# Designing a nanobody against a DUF4160 protein

The target is a bacterial DUF4160 domain-containing protein.

Target sequence: MPTVLRVGPYRFYFYSEEGKEPPHVHVEAGEKKAKYWITPVELQKNEGFRSGERREIEQILHQNLTSILSKWNEYFKINTD

Starting nanobody, numbered sequentially along the chain: EVQLVESGGGLVQPGGSLRLSCAASGFTFKSYDNIGWVRRAPGKGEELVARVVEFTGWTSYADSVKGRFTISADISKNTAYLQMNSLRVEDTAVYYCAKLVRYSSGGEPLLAYWGQGTLVTVSS

Structure prediction before any mutation:
């Protein structure tokens, strides 16, 4: 599971073996995990993050959207070859 | 005024092809937008036919059209396209261009469309 970005306590990473889902990212901090769609940015699943943390995560996603999407394309080209 | 203008529909025989266009007006598609085509056939509900994110090249198709239809977008022309090949009578519908505005809590895409659509009739 490649790390895409680390900001503060948050680790953002990709996890998809089939690549059929729309662009998305997973985030973890300690025991907390979440999954976000990124076109557009939208929470899909939350395990433990509070609303303040989710707002912070969403800000980070918006600020880094182009970079995350570029890395998505690179990752799935390799894994779908 | 925000608008999507669909064009390229018409009458075609089974096995034929058509290329639909969707031009955005009053706003600009972004390369990361999730753009799609929805169709509505007489007596049936809406069917999400295809979606694309131009920036990554990600696409998704309904099983009913997979292998026959190809969606694309040209952000520099503010336009999305649907190439429809090997058309069948069942493909007869009004086709609407749409943009994903959000996901439901279950992860289902919620799309908006602002055009009148373009009619595709597949008949002998």
């Amino acid at each position: 599971m490649p790390t895409v970005l680390r900001v503060g306590p948050y680790r953002f990473y990709f996890y998809s073996e089939e690549g059929k889902e729309p662009p998305h990212v997973h985030v973890e901090a300690g025991e907390k995990k979440a999954k976000y769609w990124i076109t557009p940015v939208e929470l899909q699943k939350n395990e433990g993050f509070r609303s303040g943390e989710r707002r912070e995560i969403e800000q980070i996603l918006h600020q880094n959207l182009t970079s995350i999407l570029s890395k998505w394309n690179e990752y799935f080209k390799i894994n779908t070859d | 005024e925000v608008q999507l203008v669909e064009s390229g529909g018409g009458l075609v025989q089974p096995g034929g092809s058509l290329r639909l266009s969707c031009a955005a007006s009053g706003f600009t598609f972004k390369s990361y937008d999730n753009i799609g085509w929805v169709r509505r056939a007489p007596g049936k509900g809406e069917e999400l036919v295809a979606r694309v994110v131009e920036f990554t090249g990600w696409t998704s198709y309904a099983d009913s059209v997979k292998g026959r239809f190809t969606i694309s977008a040209d952000i520099s022309k503010n336009t999305a396209y649907l190439q429809m090949n090997s058309l069948r009578v069942e493909d007869t519908a009004v086709y609407y261009c749409a943009k994903l505005v959000r996901y439901s809590s279950g992860g289902e895409p919620l799309l908006a469309y602002w055009g009148q659509g373009t009619l595709v009739t597949v008949s002998s």

Every structure and binding outcome here is computed, not measured.

## CDR contacts with the target's loops and helix

After the binder mutations Tyr32 to Ile, Val101 to Phe and Tyr103 to Phe, how well is the nanobody predicted to bind?

Result: Probably far less well, so the starting design remains the current lead. Tyr32 in CDR1 rests on target Leu65 and Leu69. In CDR3, Val101 grazes target Pro40, while Tyr103 lies against target Pro22, Trp37 and Glu42 and hydrogen-bonds to the Thr39 backbone. Phe lacks the hydroxyl that may make this bond, but the variant has no reliable model to check.

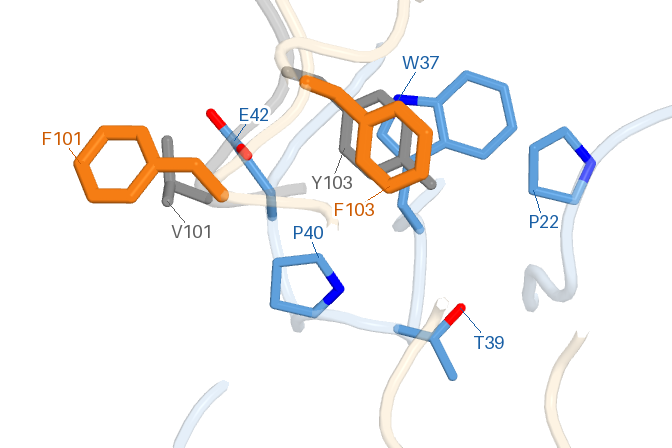
Tyr103 to Phe and Val101 to Phe, with old side chains gray, new ones orange, and target Pro22, Trp37, Thr39, Pro40 and Glu42 blue. Throughout, dashed lines are the polar contacts of just the one model drawn; the text follows the consensus of the predictions, so the two can differ.

Would Phe55 to Leu, Thr56 to Val and Leu100 to Glu make a stronger or weaker candidate?

Result: Much weaker, it is predicted, with no dependable placement. In CDR2, Phe55 covers Thr66, Leu69 and Ser70 of the target helix, and Thr56 meets its Leu69 and Trp72. Leu100 in CDR3 touches target Pro40, a nonpolar ring that may suit a charge poorly.

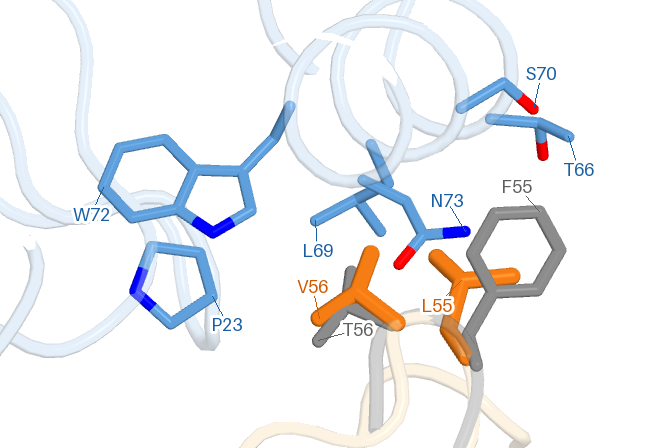
Phe55 to Leu and Thr56 to Val, overlaid on the earlier pose near target Thr66, Leu69 and Trp72.

Before ordering Asn34 to Gln, Phe55 to Leu and Thr56 to Ala, should we expect binding to suffer?

Result: No, predicted binding improves, and this variant becomes the current lead. In CDR1, Asn34 only brushes target Pro22 and Thr39, whereas the longer Gln hydrogen-bonds to Thr39's backbone and side chain. Leu55 keeps target Thr66 and Leu69, drops Ser70, and bonds through its own backbone to Asn73. Ala56 keeps target Trp72 and trades Leu69 for Pro23.

Elsewhere, binder Val53 gains target Pro23, Trp58 bonds to the target's Gly19 backbone, and Tyr103's backbone bonds to target Glu42, although Tyr32 loses target Leu69. Smaller side chains may let CDR2 settle closer, but the mutations share the credit.

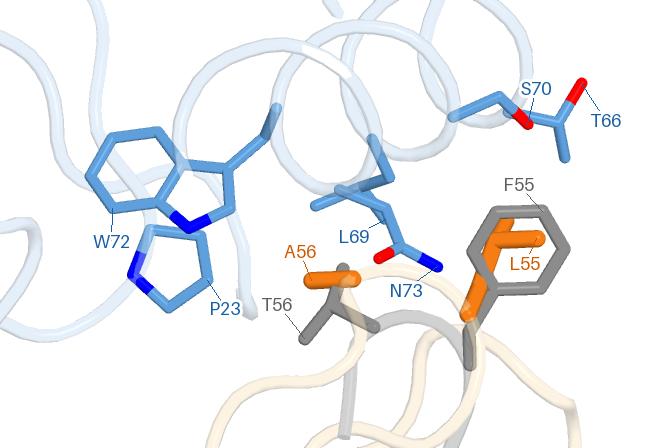
Phe55 to Leu and Thr56 to Ala near target Pro23, Leu69, Trp72 and Asn73.

## CDR2 and its neighbours

How well should the binder hold after Val52 to Ile, Val53 to Ile and Ala56 to Val?

Result: Far less well than the current lead, by prediction, and its position is uncertain. Val52 has no lasting target contact, but Val53 meets target Pro23 and Thr39, and Ala56 meets Pro23 and Trp72. Enlarging these CDR2 residues may overfill a close fit.

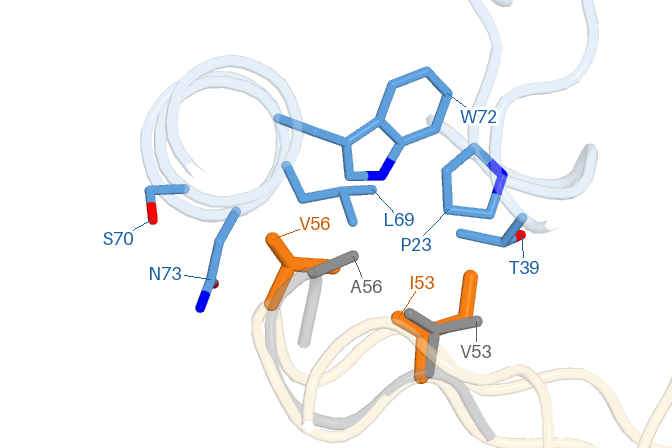
Ala56 to Val and Val53 to Ile, overlaid on the earlier pose near target Pro23, Thr39 and Trp72.

Is a variant with Ala56 to Val, Gly57 to Ser and Val101 to Met stronger or weaker?

Result: Far weaker in the modelling, which yields no trustworthy complex. Gly57 in CDR2 only skims target Asn73, and Val101 skims target Pro40. The branched Val56 beside target Trp72 is again a suspect.

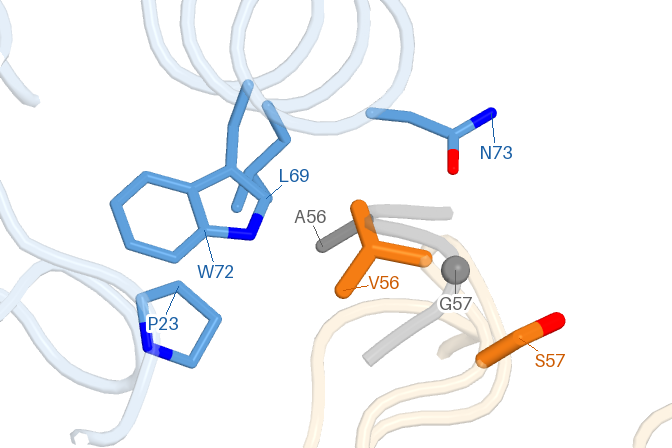
Ala56 to Val and Gly57 to Ser near target Pro23, Trp72 and Asn73.

Do Gln34 to Asn, Ala56 to Val and Ser104 to Gly hurt binding?

Result: Yes, predicted binding suffers greatly, and the new contacts are unclear. Ser104 in CDR3 has no regular target partner. Shortening Gln34 probably sacrifices its bonds to target Thr39, while Val56 may crowd target Trp72.

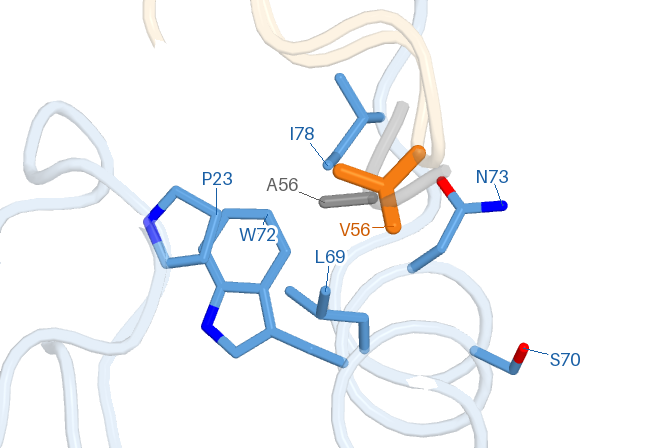
Ala56 to Val near target Pro23, Leu69 and Trp72.

After Gln34 to Tyr, Leu55 to Tyr and Ala56 to Thr, how does the binder fare?

Result: Much worse, in prediction, with no settled pose. The starting design accommodates Thr56 and an aromatic residue at 55, which casts suspicion on Tyr34. Its rigid ring may be unable to reproduce Gln's bonds to target Thr39.

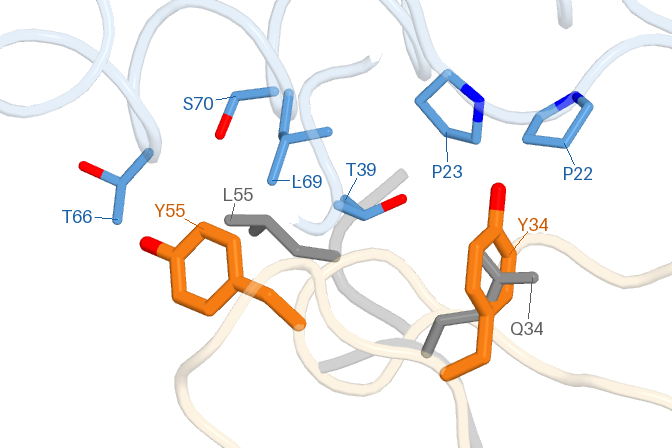
Leu55 to Tyr and Gln34 to Tyr, overlaid on the earlier pose near target Thr39, Thr66 and Leu69.

Would Arg51 to Tyr, Leu55 to Ser and Val101 to Asp strengthen or weaken the candidate?

Result: They are predicted to weaken it sharply, leaving its placement in doubt. Arg51 in CDR2 merely brushes target Pro22. Ser55 offers little hydrophobic surface to target Thr66 and Leu69, and Asp101 would bring charge near target Pro40; either could be costly.

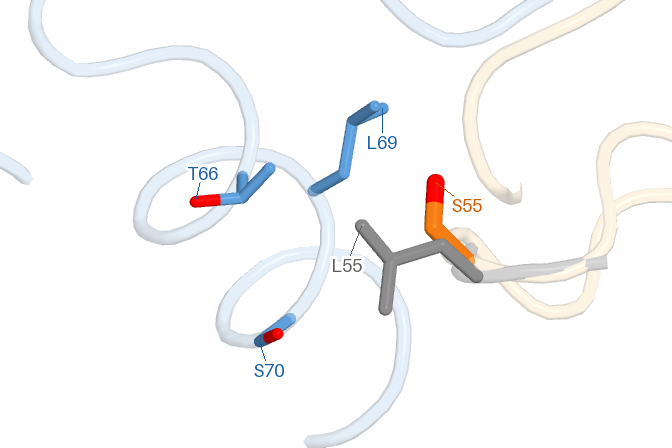
Leu55 to Ser, overlaid on the earlier pose near target Thr66, Leu69 and Ser70.

Before Ala56 to Val, Ser105 to Gly and Leu110 to Tyr go on an order sheet, do they harm binding?

Result: Yes, computed binding falls steeply, and no credible pose emerges. Neither Ser105 nor Leu110 in CDR3 consistently touches the target, so extra bulk at 56, against target Pro23 and Trp72, is the simplest explanation.

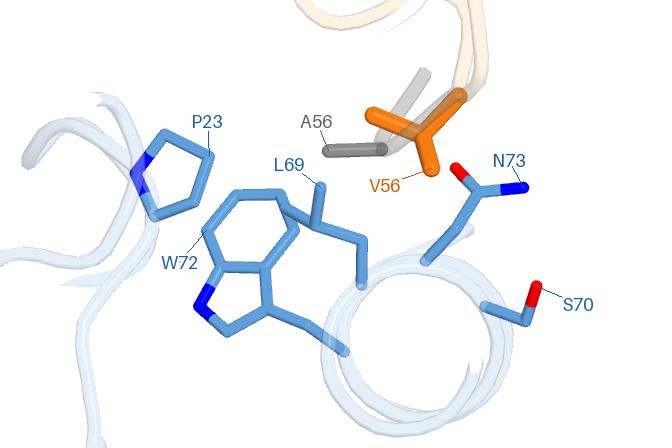
Ala56 to Val beside target Pro23, Trp72 and Asn73.

## The binding face and its rim

How well does the nanobody bind after Arg51 to Leu, Val53 to Phe and Tyr103 to His?

Result: Far less well, the prediction suggests, without fixing a pose. Arg51 contributes little contact, but Phe53 may be too large beside target Pro23 and Thr39. His103, smaller and more polar than Tyr, may fail to cover target Trp37, Pro40 and Glu42 while reaching the Thr39 backbone.

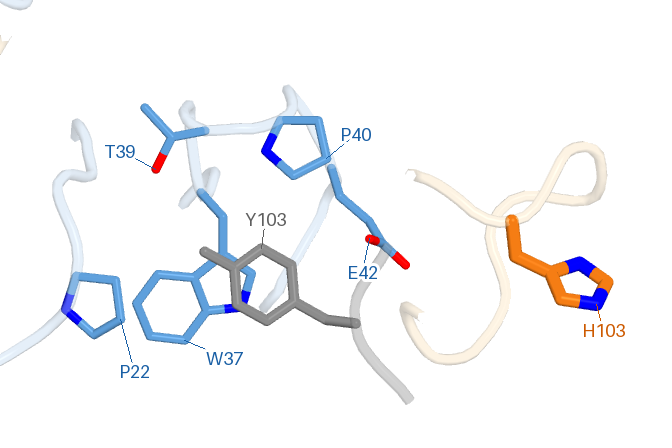
Tyr103 to His, overlaid on the earlier pose near target Trp37, Thr39, Pro40 and Glu42.

Do Gln34 to Asn, Ala56 to Val and Gly57 to Asp give a stronger or weaker binder?

Result: A far weaker one is predicted, with no reliable interface. The first two mutations have already fared badly together, plausibly through lost bonds to target Thr39 and crowding at Trp72. They obscure any effect of Asp57 near target Asn73.

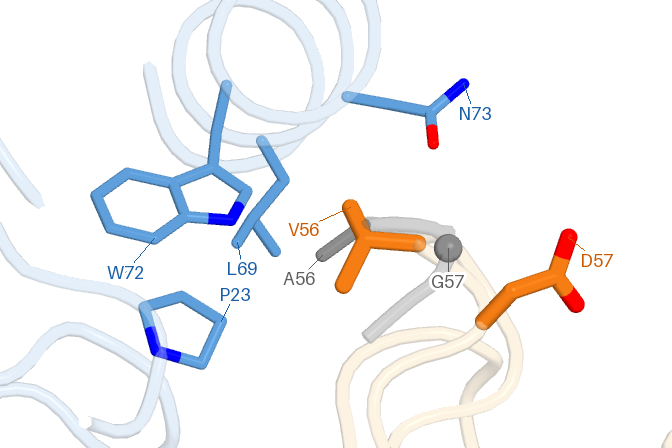
Ala56 to Val and Gly57 to Asp near target Pro23, Trp72 and Asn73.

Would Lys30 to Ser, Gly106 to Ser and Ala112 to Asp cost any binding?

Result: No, they are predicted to be essentially neutral, and the current lead stays. Position 30 in CDR1 and positions 106 and 112 in CDR3 lack persistent target contacts before and after. Ala56 loses target Pro23, apparently at little cost.

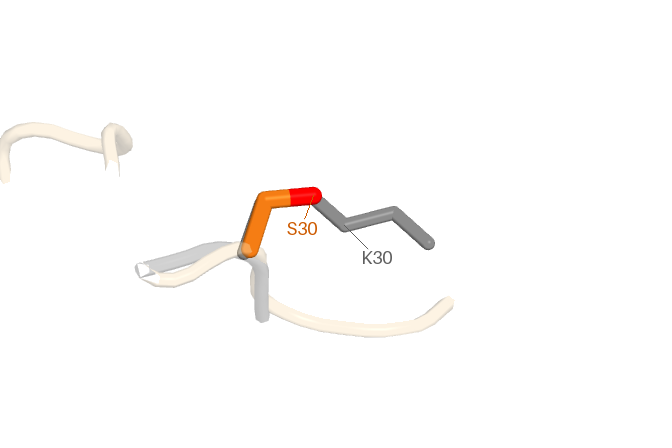
Lys30 to Ser, with no target residue near enough to draw.

After Ala56 to Val, Gly57 to Asp and Ser105 to Gly, how good is the expected binding?

Result: Probably much poorer, and the complex is unresolved. Ser105 lies outside the steady interface. Val56 may again crowd target Trp72, and replacing flexible Gly57 could strain the loop near target Asn73.

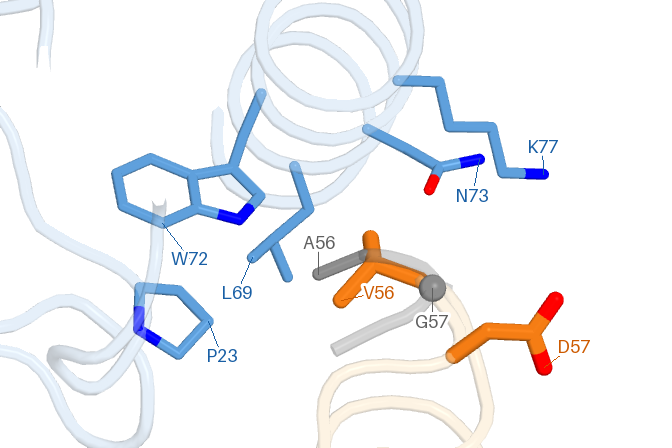
Ala56 to Val and Gly57 to Asp near target Trp72, Asn73 and Lys77.

Is the candidate stronger or weaker with Tyr32 to Arg, Gln34 to Tyr and Arg51 to Tyr?

Result: Much weaker, as modelled, with no convincing placement. Arg32 would put a charge against hydrophobic target Leu65, Tyr34 removes the amide that bonds to target Thr39, and Tyr51 adds a ring near target Pro22. Any of these could contribute.

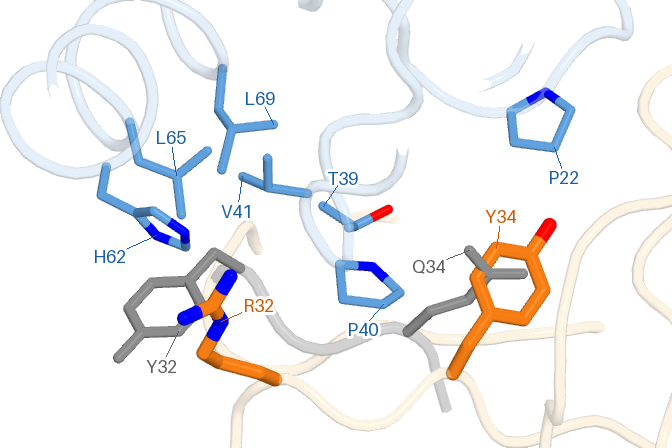
Gln34 to Tyr and Tyr32 to Arg near target Thr39, Leu65 and Leu69.

## Around the target's Thr39 and Pro23 loops

Before ordering Lys30 to Ser, Asp33 to Tyr and Leu100 to Val, should we expect them to hurt?

Result: No, predicted binding improves greatly, and this variant becomes the current lead. CDR1 positions 30 and 33 make no sustained target contact in either form. Leu100 presses on target Pro40, whereas Val only grazes Thr39 and Pro40, and binder Tyr103 gains packing against target Thr39. These modest shifts do not explain so large a gain.

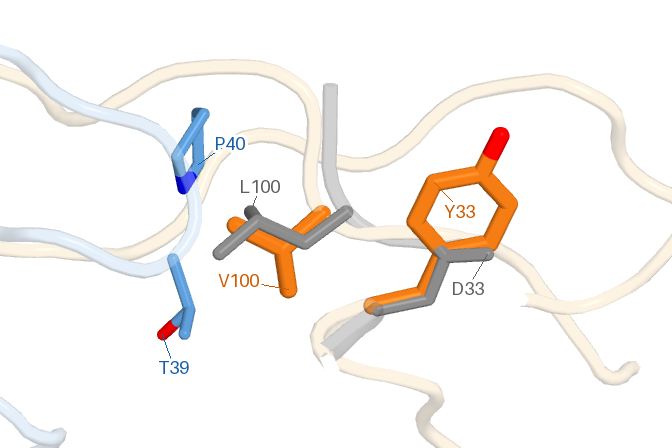
Leu100 to Val and Asp33 to Tyr, shown with target Thr39 and Pro40.

How well does the binder do after Arg51 to Gly, Val53 to Tyr and Ser105 to Arg?

Result: It is predicted to bind far less well than the current lead, and cannot be placed reliably. Arg51 and Ser105 hardly engage the target, though Gly51 could loosen CDR2. Tyr53, like Ile and Phe earlier, may exceed the room beside target Pro23 and Thr39.

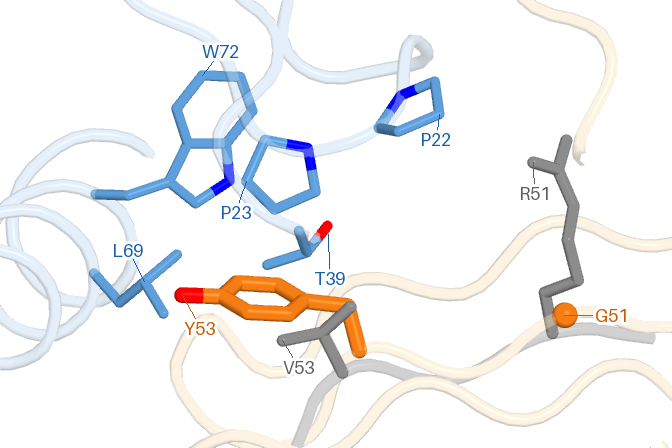
Val53 to Tyr and Arg51 to Gly, overlaid on the earlier pose near target Pro22, Pro23 and Thr39.

Would Ala56 to Ile, Trp58 to Phe and Gly107 to Ala make a stronger or weaker variant?

Result: Far weaker, by computation, with uncertain contacts. Trp58 in CDR2 lies over target Glu21, Pro22 and Pro23 and hydrogen-bonds to the backbone of Gly19, Lys20 and Glu21. Phe has no ring NH to donate, and Ile56 probably crowds target Trp72. Gly107 in CDR3 only skims target Trp37 and Gln44.

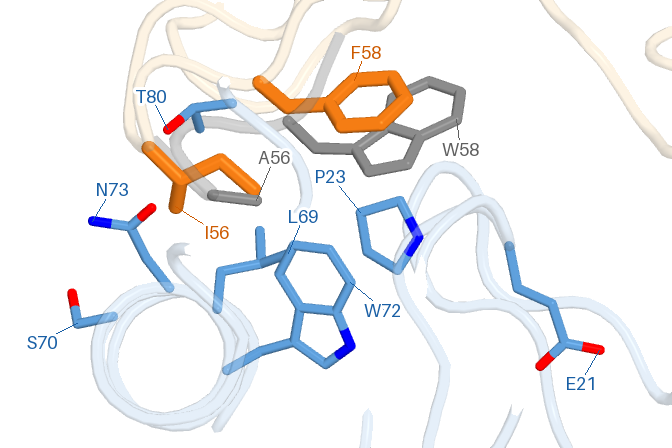
Trp58 to Phe and Ala56 to Ile near target Glu21, Pro23 and Trp72.

Do Gly57 to Pro, Val100 to Ile and Arg102 to Ser damage binding?

Result: Yes, predicted binding drops severely, with no dependable pose. Ser cannot keep the salt bridge between Arg102 in CDR3 and target Glu42, and Pro57 may distort CDR2 near target Asn73. Ile100 adds bulk near target Pro40, where earlier designs accommodate Leu.

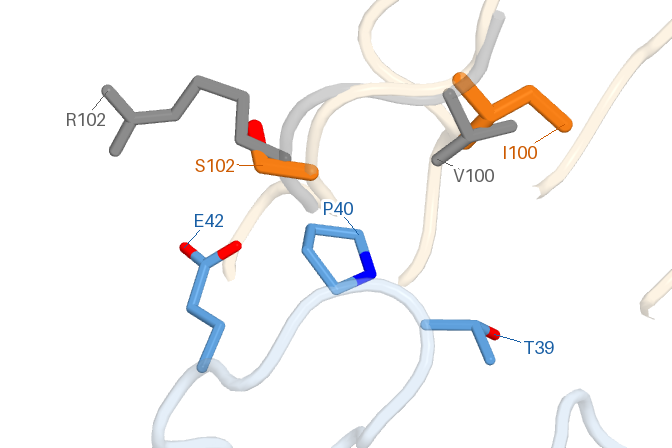
Arg102 to Ser and Val100 to Ile, overlaid on the earlier pose near target Thr39, Pro40 and Glu42.

## The whole interface

The best design, predicted to bind far better than the start, carries Lys30 to Ser, Asp33 to Tyr, Asn34 to Gln, Phe55 to Leu, Thr56 to Ala and Leu100 to Val.

Final sequence: EVQLVESGGGLVQPGGSLRLSCAASGFTFSSYYQIGWVRRAPGKGEELVARVVELAGWTSYADSVKGRFTISADISKNTAYLQMNSLRVEDTAVYYCAKVVRYSSGGEPLLAYWGQGTLVTVSS

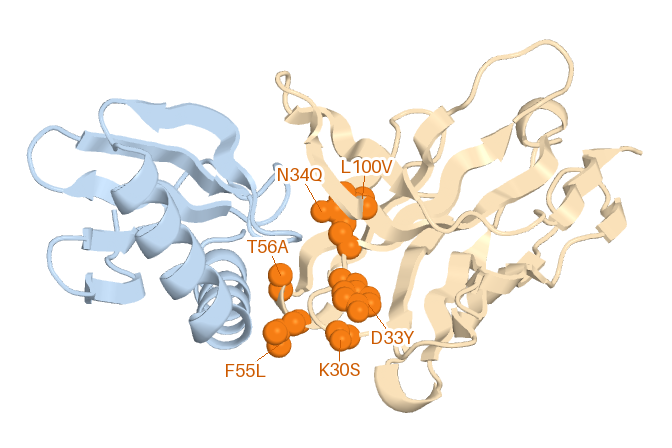
The final complex, with the target pale blue, the binder pale orange and side chains differing from the start as orange spheres.

Against the target helix, the predictions favor hydrophobic surfaces: binder Tyr32 on Leu65, Leu55 on Thr66 and Leu69, and a small Ala56 on Trp72. Against the target's loops and strands, they favor a compact binder Val53, Gln34's long amide at Thr39, Trp58's indole along Gly19 to Pro23, Tyr103's hydrogen-bonding ring near Trp37 and Thr39, and a positive Arg102 opposite Glu42. Binder Ser30, Tyr33 and Val100 are favored as a group, for unclear reasons.

The predictions most consistently disfavor enlarging binder positions 53 and 56. Variants that replace Gly57, remove hydrogen-bonding groups or put charge beside nonpolar target residues also fare badly. Because no mutation is tested alone, each preference remains an inference.